Interviewer: What is the target?

Designer: A Pediococcus protein containing an RNA polymerase sigma-70 region 2 domain. Our sequence may be just one domain of it.

Interviewer: Here is the target sequence: MEKQTVQDAFKFLYQENREKIIYGAAKKLHLHPAQTNYEDFIQEGYLTFVQAYDRYPSSPLDNPQKFCIYAYQAVYWRFLDLIRQSNRLADQIEVNPLPLVNQAHSNLEEAFEAIYQDELFAQLYNSCTKSEQMFLIDCYVYHLKSSEIACKHHVSRQCVSNWRRRVGNKALAYLTKSRP

And the starting minibinder: MSEEESESLISLLLLLYELVSEDGFSDDNPYKPTPENIEAFDELLDKFSEEELEEILRGILESAN

Modelled complex:
Amino acid sequence: MEKQTVQDAFKFLYQENREKIIYGAAKKLHLHPAQTNYEDFIQEGYLTFVQAYDRYPSSPLDNPQKFCIYAYQAVYWRFLDLIRQSNRLADQIEVNPLPLVNQAHSNLEEAFEAIYQDELFAQLYNSCTKSEQMFLIDCYVYHLKSSEIACKHHVSRQCVSNWRRRVGNKALAYLTKSRP
Amino acid sequence: MSEEESESLISLLLLLYELVSEDGFSDDNPYKPTPENIEAFDELLDKFSEEELEEILRGILESAN
Repeated sequence: MEKQTVQDAFKFLYQENREKIIYGAAKKLHLHPAQTNYEDFIQEGYLTFVQAYDRYPSSPLDNPQKFCIYAYQAVYWRFLDLIRQSNRLADQIEVNPLPLVNQAHSNLEEAFEAIYQDELFAQLYNSCTKSEQMFLIDCYVYHLKSSEIACKHHVSRQCVSNWRRRVGNKALAYLTKSRP
Repeated sequence: MSEEESESLISLLLLLYELVSEDGFSDDNPYKPTPENIEAFDELLDKFSEEELEEILRGILESAN
């Protein structure tokens, strides 16, 4: 990664408080500033932003809005990937005592209720079949990867892929039909 | 648009991208800035109105507060 590209990315980032993209993604995933590894997440967020800035096929200045939204999602998914890696490592190390997945389950009802308050999520969820609803919870509340969902429900990866496609198609149809 | 509506749009965008990605969050993370991932995300953004994109960005920037 070239020094000039990093300088240009930071110049762009500090315009219009765009650094909030990184902190906003952290808050969306409930990363708290007081937690031990928070600064490590933020550092990864800056690195991800710079990579996006460097590799974006057009200049970010040509469409700052679209670029910033792209950069936000890239940072969000990088943070989620790191959270998932931490959960897998803890499960491998602490197989018998207390897996992090069980801790997540203790808060399921509160997490679901908060998300279900979202009118768009509630409408999508209610339009789904029972299997699709299970998939949606595993994906959106538990943040499980397709392989983990397949393992949890004792189904093939292809079965989970079919659920994902069907829910995705419903979500896309909801966006286009429910909006002018 | 209210803070709740912008948060809903952001959540919908993130959910849609995860769902329409071929493998979801398999070994090929969709956050990596490859030409394929950037093009796929741009195609998704084209399904939103300009007004919705403005609200998404505003919500993103305000969510850090």

Where do they meet?

Designer: On a mostly helical site. The binder's first helix runs past target Lys28 and Trp77 and along a hydrophobic surface that includes Phe135 and Leu175. Its second and third helices gather around target Ile69. All structures and outcomes here are computed, so real binding may differ.

Interviewer: Each round mutates the binder and compares it with the baseline, the best design so far. Should leucine 19 to phenylalanine, with glutamate 50 to tyrosine, go into affinity maturation?

Designer: No, predicted binding is far worse. Leu19, in the first helix, rests against target Phe135, Val167 and Gly168, while Glu50, in the third, only grazes target Gln65. The variant has no reliable placement. The ring at 19 may be too bulky, though either mutation could be responsible.

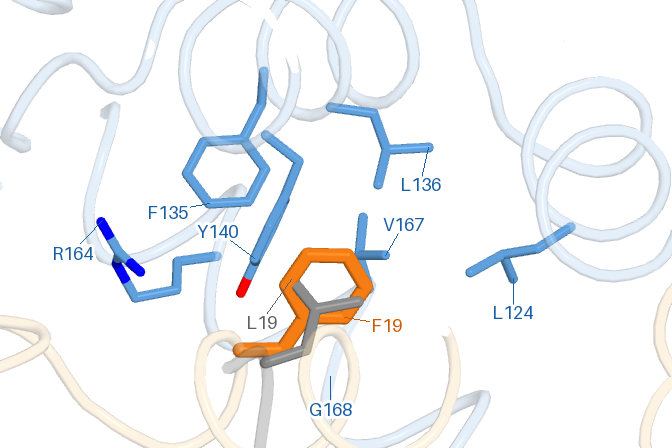
Leucine 19 to phenylalanine near target Phe135, Val167 and Gly168, with the old side chain gray, the new one orange and target residues blue. Throughout, dashed lines are the polar contacts of just the one model drawn; only those that persist from model to model count as bonds in the text.

Interviewer: Do leucine 12 to isoleucine and aspartate 46 to glutamate favour binding or disfavour it?

Designer: Neither, in the prediction, so the baseline stays. First-helix position 12 trades target Leu175 for Leu120 and Phe121, keeping hydrophobic company. Second-helix position 46 loses its salt bridge to target Lys66, which suggests that bridge is dispensable.

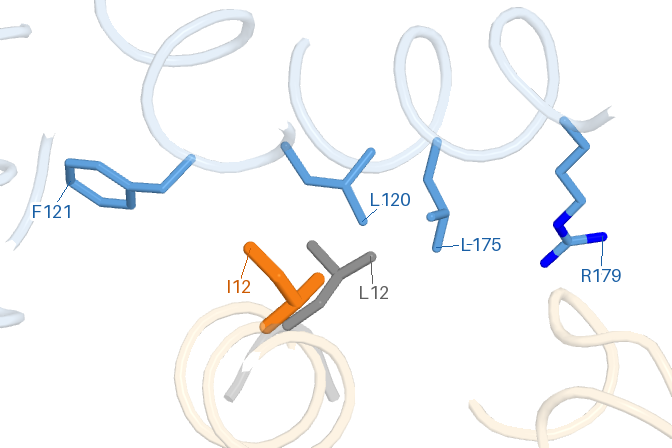
Leucine 12 to isoleucine near target Leu120, Phe121 and Leu175.

Interviewer: What's the verdict on serine 11 to tyrosine with leucine 53 to aspartate?

Designer: Very unfavourable: much weaker predicted binding, and no trustworthy complex. In the baseline, first-helix Ser11 hydrogen-bonds to target Lys28, and third-helix Leu53 lies against target Gln65 and Ile69. Crowding at 11 or a charge beside that isoleucine could each be costly.

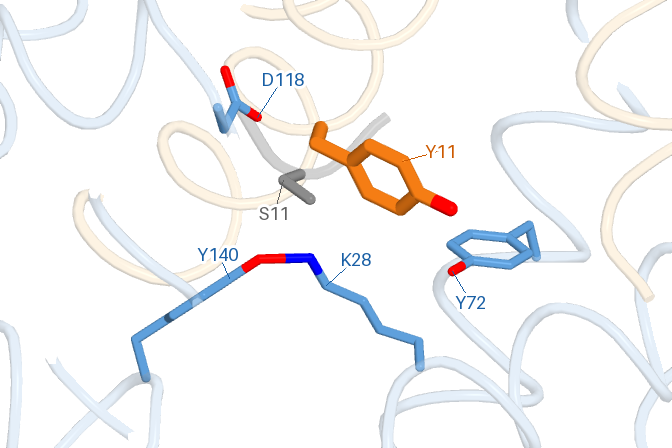
Serine 11 to tyrosine near target Lys28, Asp118 and Tyr140.

Interviewer: For phenylalanine 41 to aspartate with leucine 45 to isoleucine, which way does binding move?

Designer: Downward, by the model. Both are in the second helix. Phe41 covers target Ile69, Tyr70 and Gln73; aspartate keeps Tyr70 and hydrogen-bonds to Gln73 but leaves Ile69, as does binder Ile60. Ile45 retains leucine's partners, target Lys66 and Ile69, so the lost ring is the likelier cause.

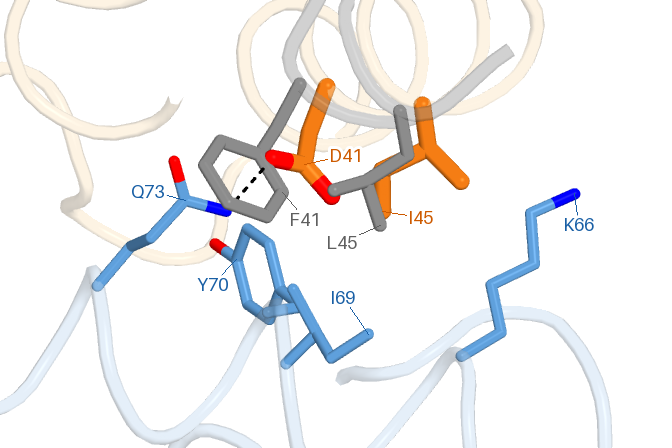
Phenylalanine 41 to aspartate and leucine 45 to isoleucine near target Lys66, Ile69, Tyr70 and Gln73.

Interviewer: Would isoleucine 56 to valine and leucine 57 to isoleucine be worth keeping?

Designer: No, computed binding declines. Both third-helix positions still touch target Ile69, and 57 adds Cys68. However, binder Ile60 loses Ile69 and binder Glu18 loses Cys139. These side chains, branched close to the backbone, may subtly change how the helix sits.

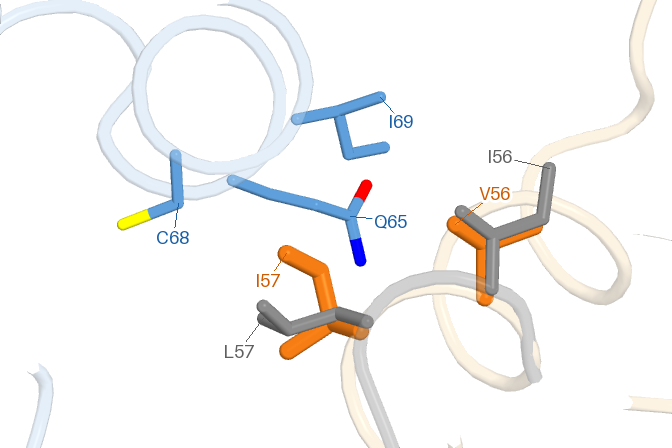
Leucine 57 to isoleucine and isoleucine 56 to valine near target Gln65, Cys68 and Ile69.

Interviewer: Should tyrosine 17 to leucine and leucine 19 to glutamate go forward?

Designer: No, they are expected to undermine binding severely. Position 17 moves from target Gln73 to Leu47. Glu19 abandons leucine's hydrophobic patch to hydrogen-bond with target Ser146 and lean on Arg164. The binder shifts, and its Glu7 and Ser11 both let go of target Lys28. That patch probably cannot accommodate a charge.

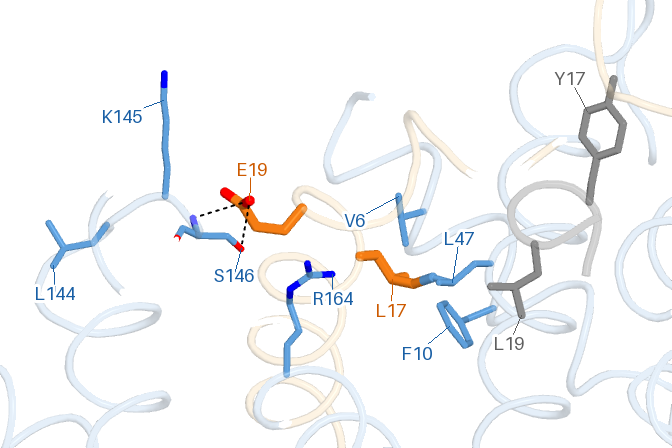
Leucine 19 to glutamate and tyrosine 17 to leucine near target Leu47, Ser146 and Arg164, with the old binder laid onto the new pose.

Interviewer: Do serine 11 to histidine and glycine 24 to proline help or hurt?

Designer: They hurt predicted binding. His11 keeps the hydrogen bond to target Lys28 and adds one to Asp118. In the loop, Gly24 only brushes target Arg164, whereas proline rests on Ser146. Those gains don't explain the decline; a cramped histidine or a stiffened loop might.

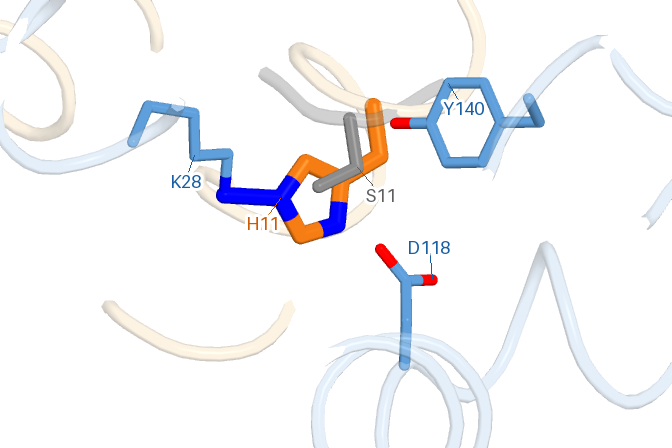
Serine 11 to histidine near target Lys28, Asp118 and Tyr140.

Interviewer: And the verdict on leucine 12 to glutamate with leucine 19 to lysine?

Designer: Strongly unfavourable in the model, which finds no dependable pose. The leucines face target Leu175 and the Phe135 patch respectively. Burying charges there would mean stripping away their water with little compensation, a plausible cause at either position.

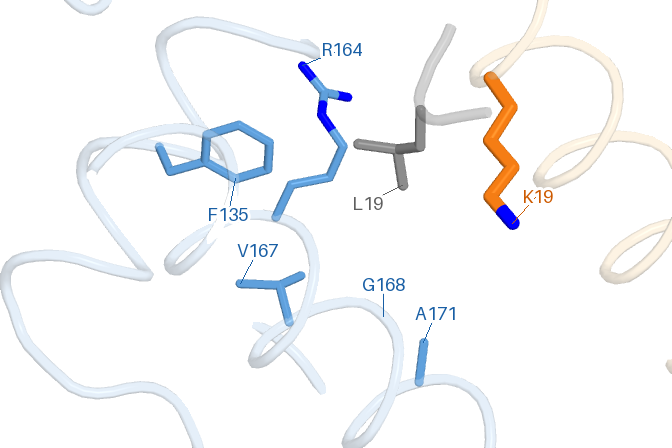
Leucine 19 to lysine near target Phe135, Val167 and Gly168.

Interviewer: Which direction for serine 26 to glutamine with phenylalanine 41 to leucine?

Designer: Predicted binding falls steeply. Loop position 26 goes from no lasting contact to skimming target Arg157. Leu41 keeps target Tyr70 and Gln73 but, like aspartate, misses Ile69, so the ring's reach may matter. The contacts don't explain why this pair fares worse than the aspartate pair.

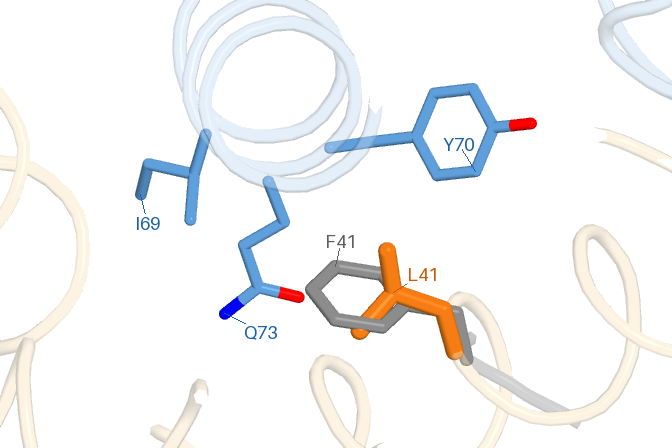
Phenylalanine 41 to leucine near target Ile69, Tyr70 and Gln73.

Interviewer: If leucine 57 to threonine and leucine 61 to methionine were adopted, would they be worth keeping?

Designer: No, modelled binding drops. Further along the third helix, Met61 settles against target Arg18, Lys20 and Ile21, which leucine hardly reaches. But the smaller, polar Thr57 keeps only target Gln65 and gives up Ile69, a loss that may outweigh the gain.

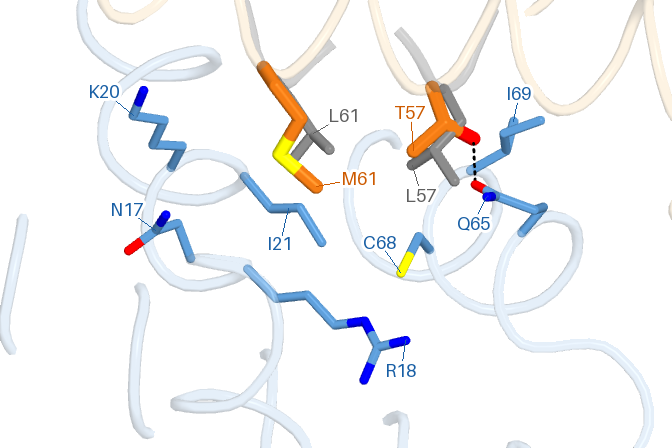
Leucine 61 to methionine and leucine 57 to threonine near target Arg18, Lys20, Ile21, Gln65 and Ile69.

Interviewer: Should serine 11 to arginine and phenylalanine 25 to leucine go into affinity maturation?

Designer: No, the prediction is for much poorer binding. Arg11 forms a salt bridge with target Asp118, but puts a positive charge beside Lys28, serine's former partner. In the loop, Leu25 loses phenylalanine's contact with target Trp77. Repulsion and lost aromatic packing could both contribute.

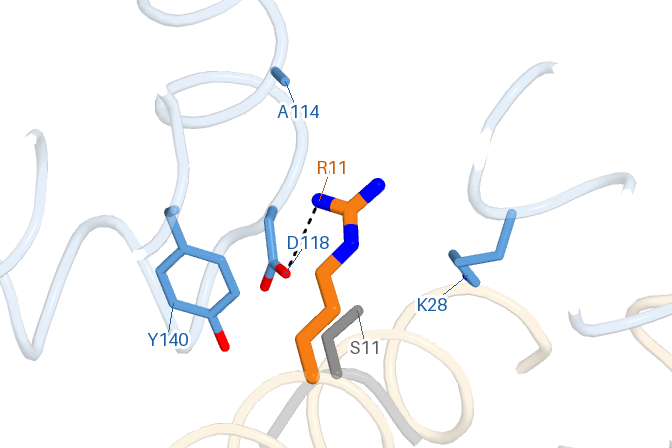
Serine 11 to arginine near target Lys28, Asp118 and Tyr140.

Interviewer: Do tyrosine 31 to leucine and isoleucine 38 to valine favour binding?

Designer: They are predicted to disfavour it. The loop's Tyr31 spreads over target Ala74, Trp77, Arg78 and Asp81, while leucine reaches only Ala74. Second-helix Val38 keeps isoleucine's partners, target Tyr56, Pro57 and Tyr70, so suspicion falls on losing the broad ring.

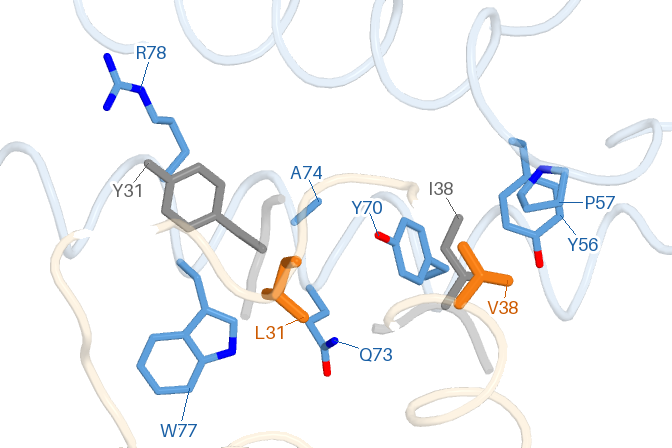
Tyrosine 31 to leucine and isoleucine 38 to valine near target Tyr56, Tyr70, Ala74 and Trp77.

Interviewer: What's the verdict on proline 33 to glutamine with leucine 57 to tyrosine?

Designer: Favourable: predicted binding improves, and this becomes the baseline. The loop's Pro33 simply rests on target Gln51, Ala52 and Arg55. Glutamine, which can both donate and accept hydrogen bonds, links to target Gln51, Tyr70 and the Thr48 backbone, with a backbone bond to Arg55 too. Tyr57 keeps target Gln65 and Ile69 and adds Cys68. Meanwhile, binder Asp42 swaps its salt bridge with target Lys66 for a hydrogen bond to Tyr56.

Interviewer: Which mutation deserves the credit?

Designer: Neither is tested alone. Isoleucine at 57 also reaches target Cys68 in a poorer variant, so that contact seems insufficient by itself. The glutamine's network is an appealing explanation, though the ring may help too.

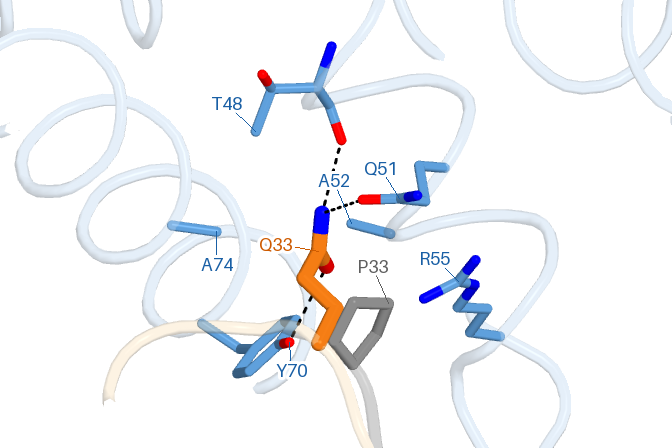
Proline 33 to glutamine near target Thr48, Gln51, Arg55 and Tyr70.

Interviewer: Which way does binding go with leucine 12 to tyrosine and lysine 47 to asparagine?

Designer: Upward, as computed, and both join the baseline. Leu12 now touches target Leu120 and Leu175. Tyrosine extends that to Leu124 and Ala171 and hydrogen-bonds to the Ala171 backbone. Second-helix Asn47 keeps target Leu172 but loses a backbone hydrogen bond to Arg179. Fuller packing at 12 is the likelier benefit, though it isn't isolated.

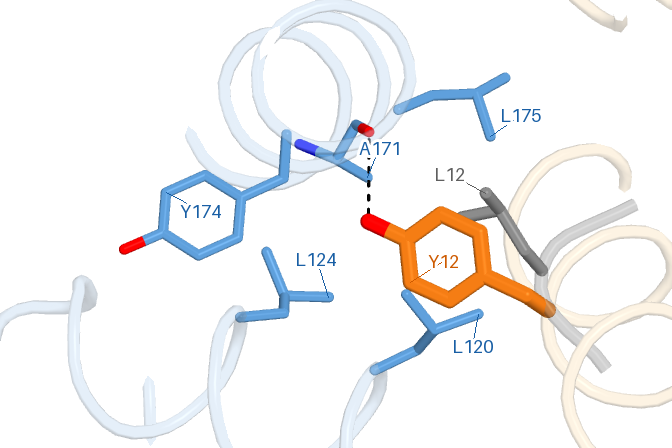
Leucine 12 to tyrosine near target Leu120, Leu124, Ala171 and Leu175.

Interviewer: Would aspartate 42 to glutamate and leucine 53 to glutamine be worth keeping?

Designer: Not especially; predicted binding barely changes, so the baseline stands. Glu42 preserves the hydrogen bond to target Tyr56 and adds packing against it and Lys66. Gln53 loosens leucine's hold on target Ile69. Either both changes are minor or they cancel.

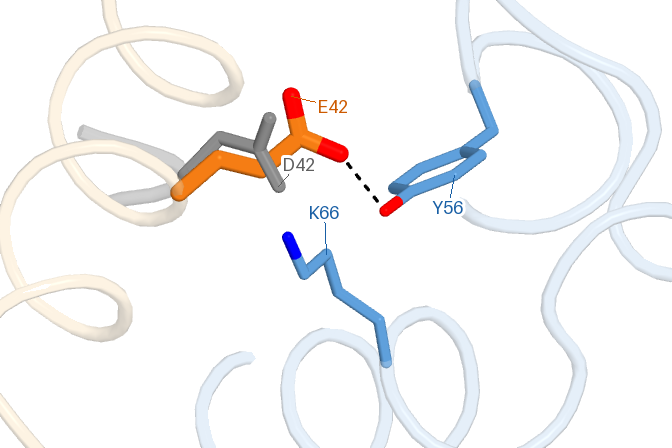
Aspartate 42 to glutamate near target Tyr56 and Lys66.

Interviewer: Should serine 11 to lysine and serine 63 to arginine go forward?

Designer: No, expected binding is far weaker. Lys11 gives up the hydrogen bond to target Lys28 and lies against Tyr140. Third-helix Ser63 scarcely touches target Gly24 and Lys27, whereas arginine presses on Lys28, like charge against like. The lost bond and the repulsion may both matter.

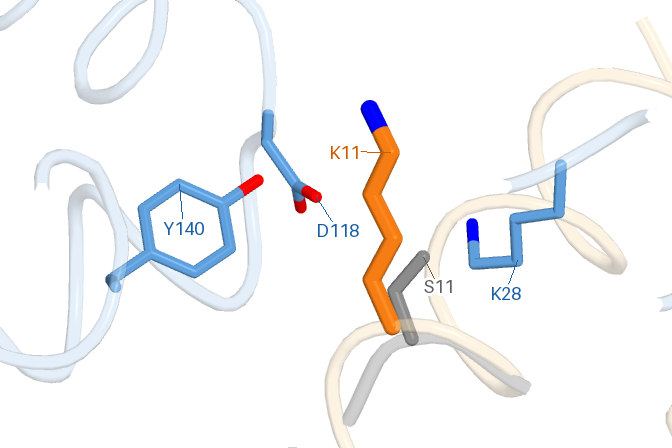
Serine 11 to lysine near target Lys28, Asp118 and Tyr140.

Interviewer: Which design comes out best overall?

Designer: The one carrying proline 33 to glutamine, leucine 57 to tyrosine, leucine 12 to tyrosine and lysine 47 to asparagine. It is predicted to bind better than the start, with a confidently modelled interface.

Its sequence is: MSEEESESLISYLLLLYELVSEDGFSDDNPYKQTPENIEAFDELLDNFSEEELEEIYRGILESAN

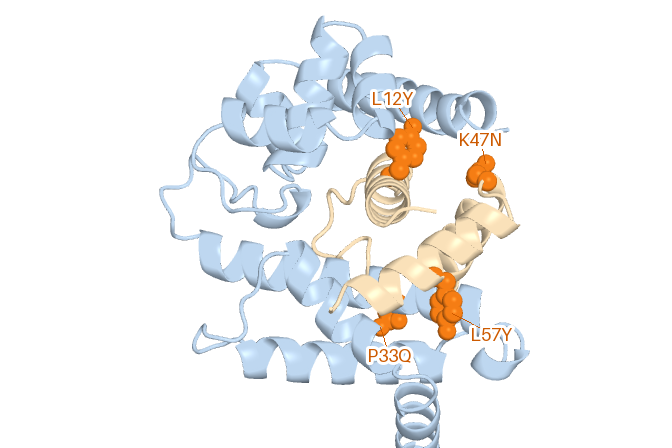
The whole final complex, with the target pale blue, the binder pale orange and side chains that differ from the start as orange spheres.

Interviewer: So what does this target want from a binder?

Designer: Every round pairs mutations, so single positions are inferences. On the first helix, the predictions favour leucine at 19 against target Phe135, Val167 and Gly168, and a large, uncharged side chain at 12, best of all tyrosine reaching the Ala171 backbone. Position 11 seems to need a small hydrogen-bonding partner for target Lys28, since every variant enlarging the serine fares worse.

In the loop, they favour aromatic rings at 25 and 31, near target Trp77, and glutamine at 33 for the polar groups around target Gln51 and Tyr70. On the other helices, they favour keeping target Ile69 covered with Phe41, Ile56, Tyr57 and Ile60. Binder positions 42 and 46 look more forgiving.

Interviewer: And what should a design avoid?

Designer: The predictions argue against charges on the hydrophobic patches, positive side chains beside target Lys28, and shrinking the interface's aromatic rings. Extra contacts elsewhere don't appear to make up for those changes.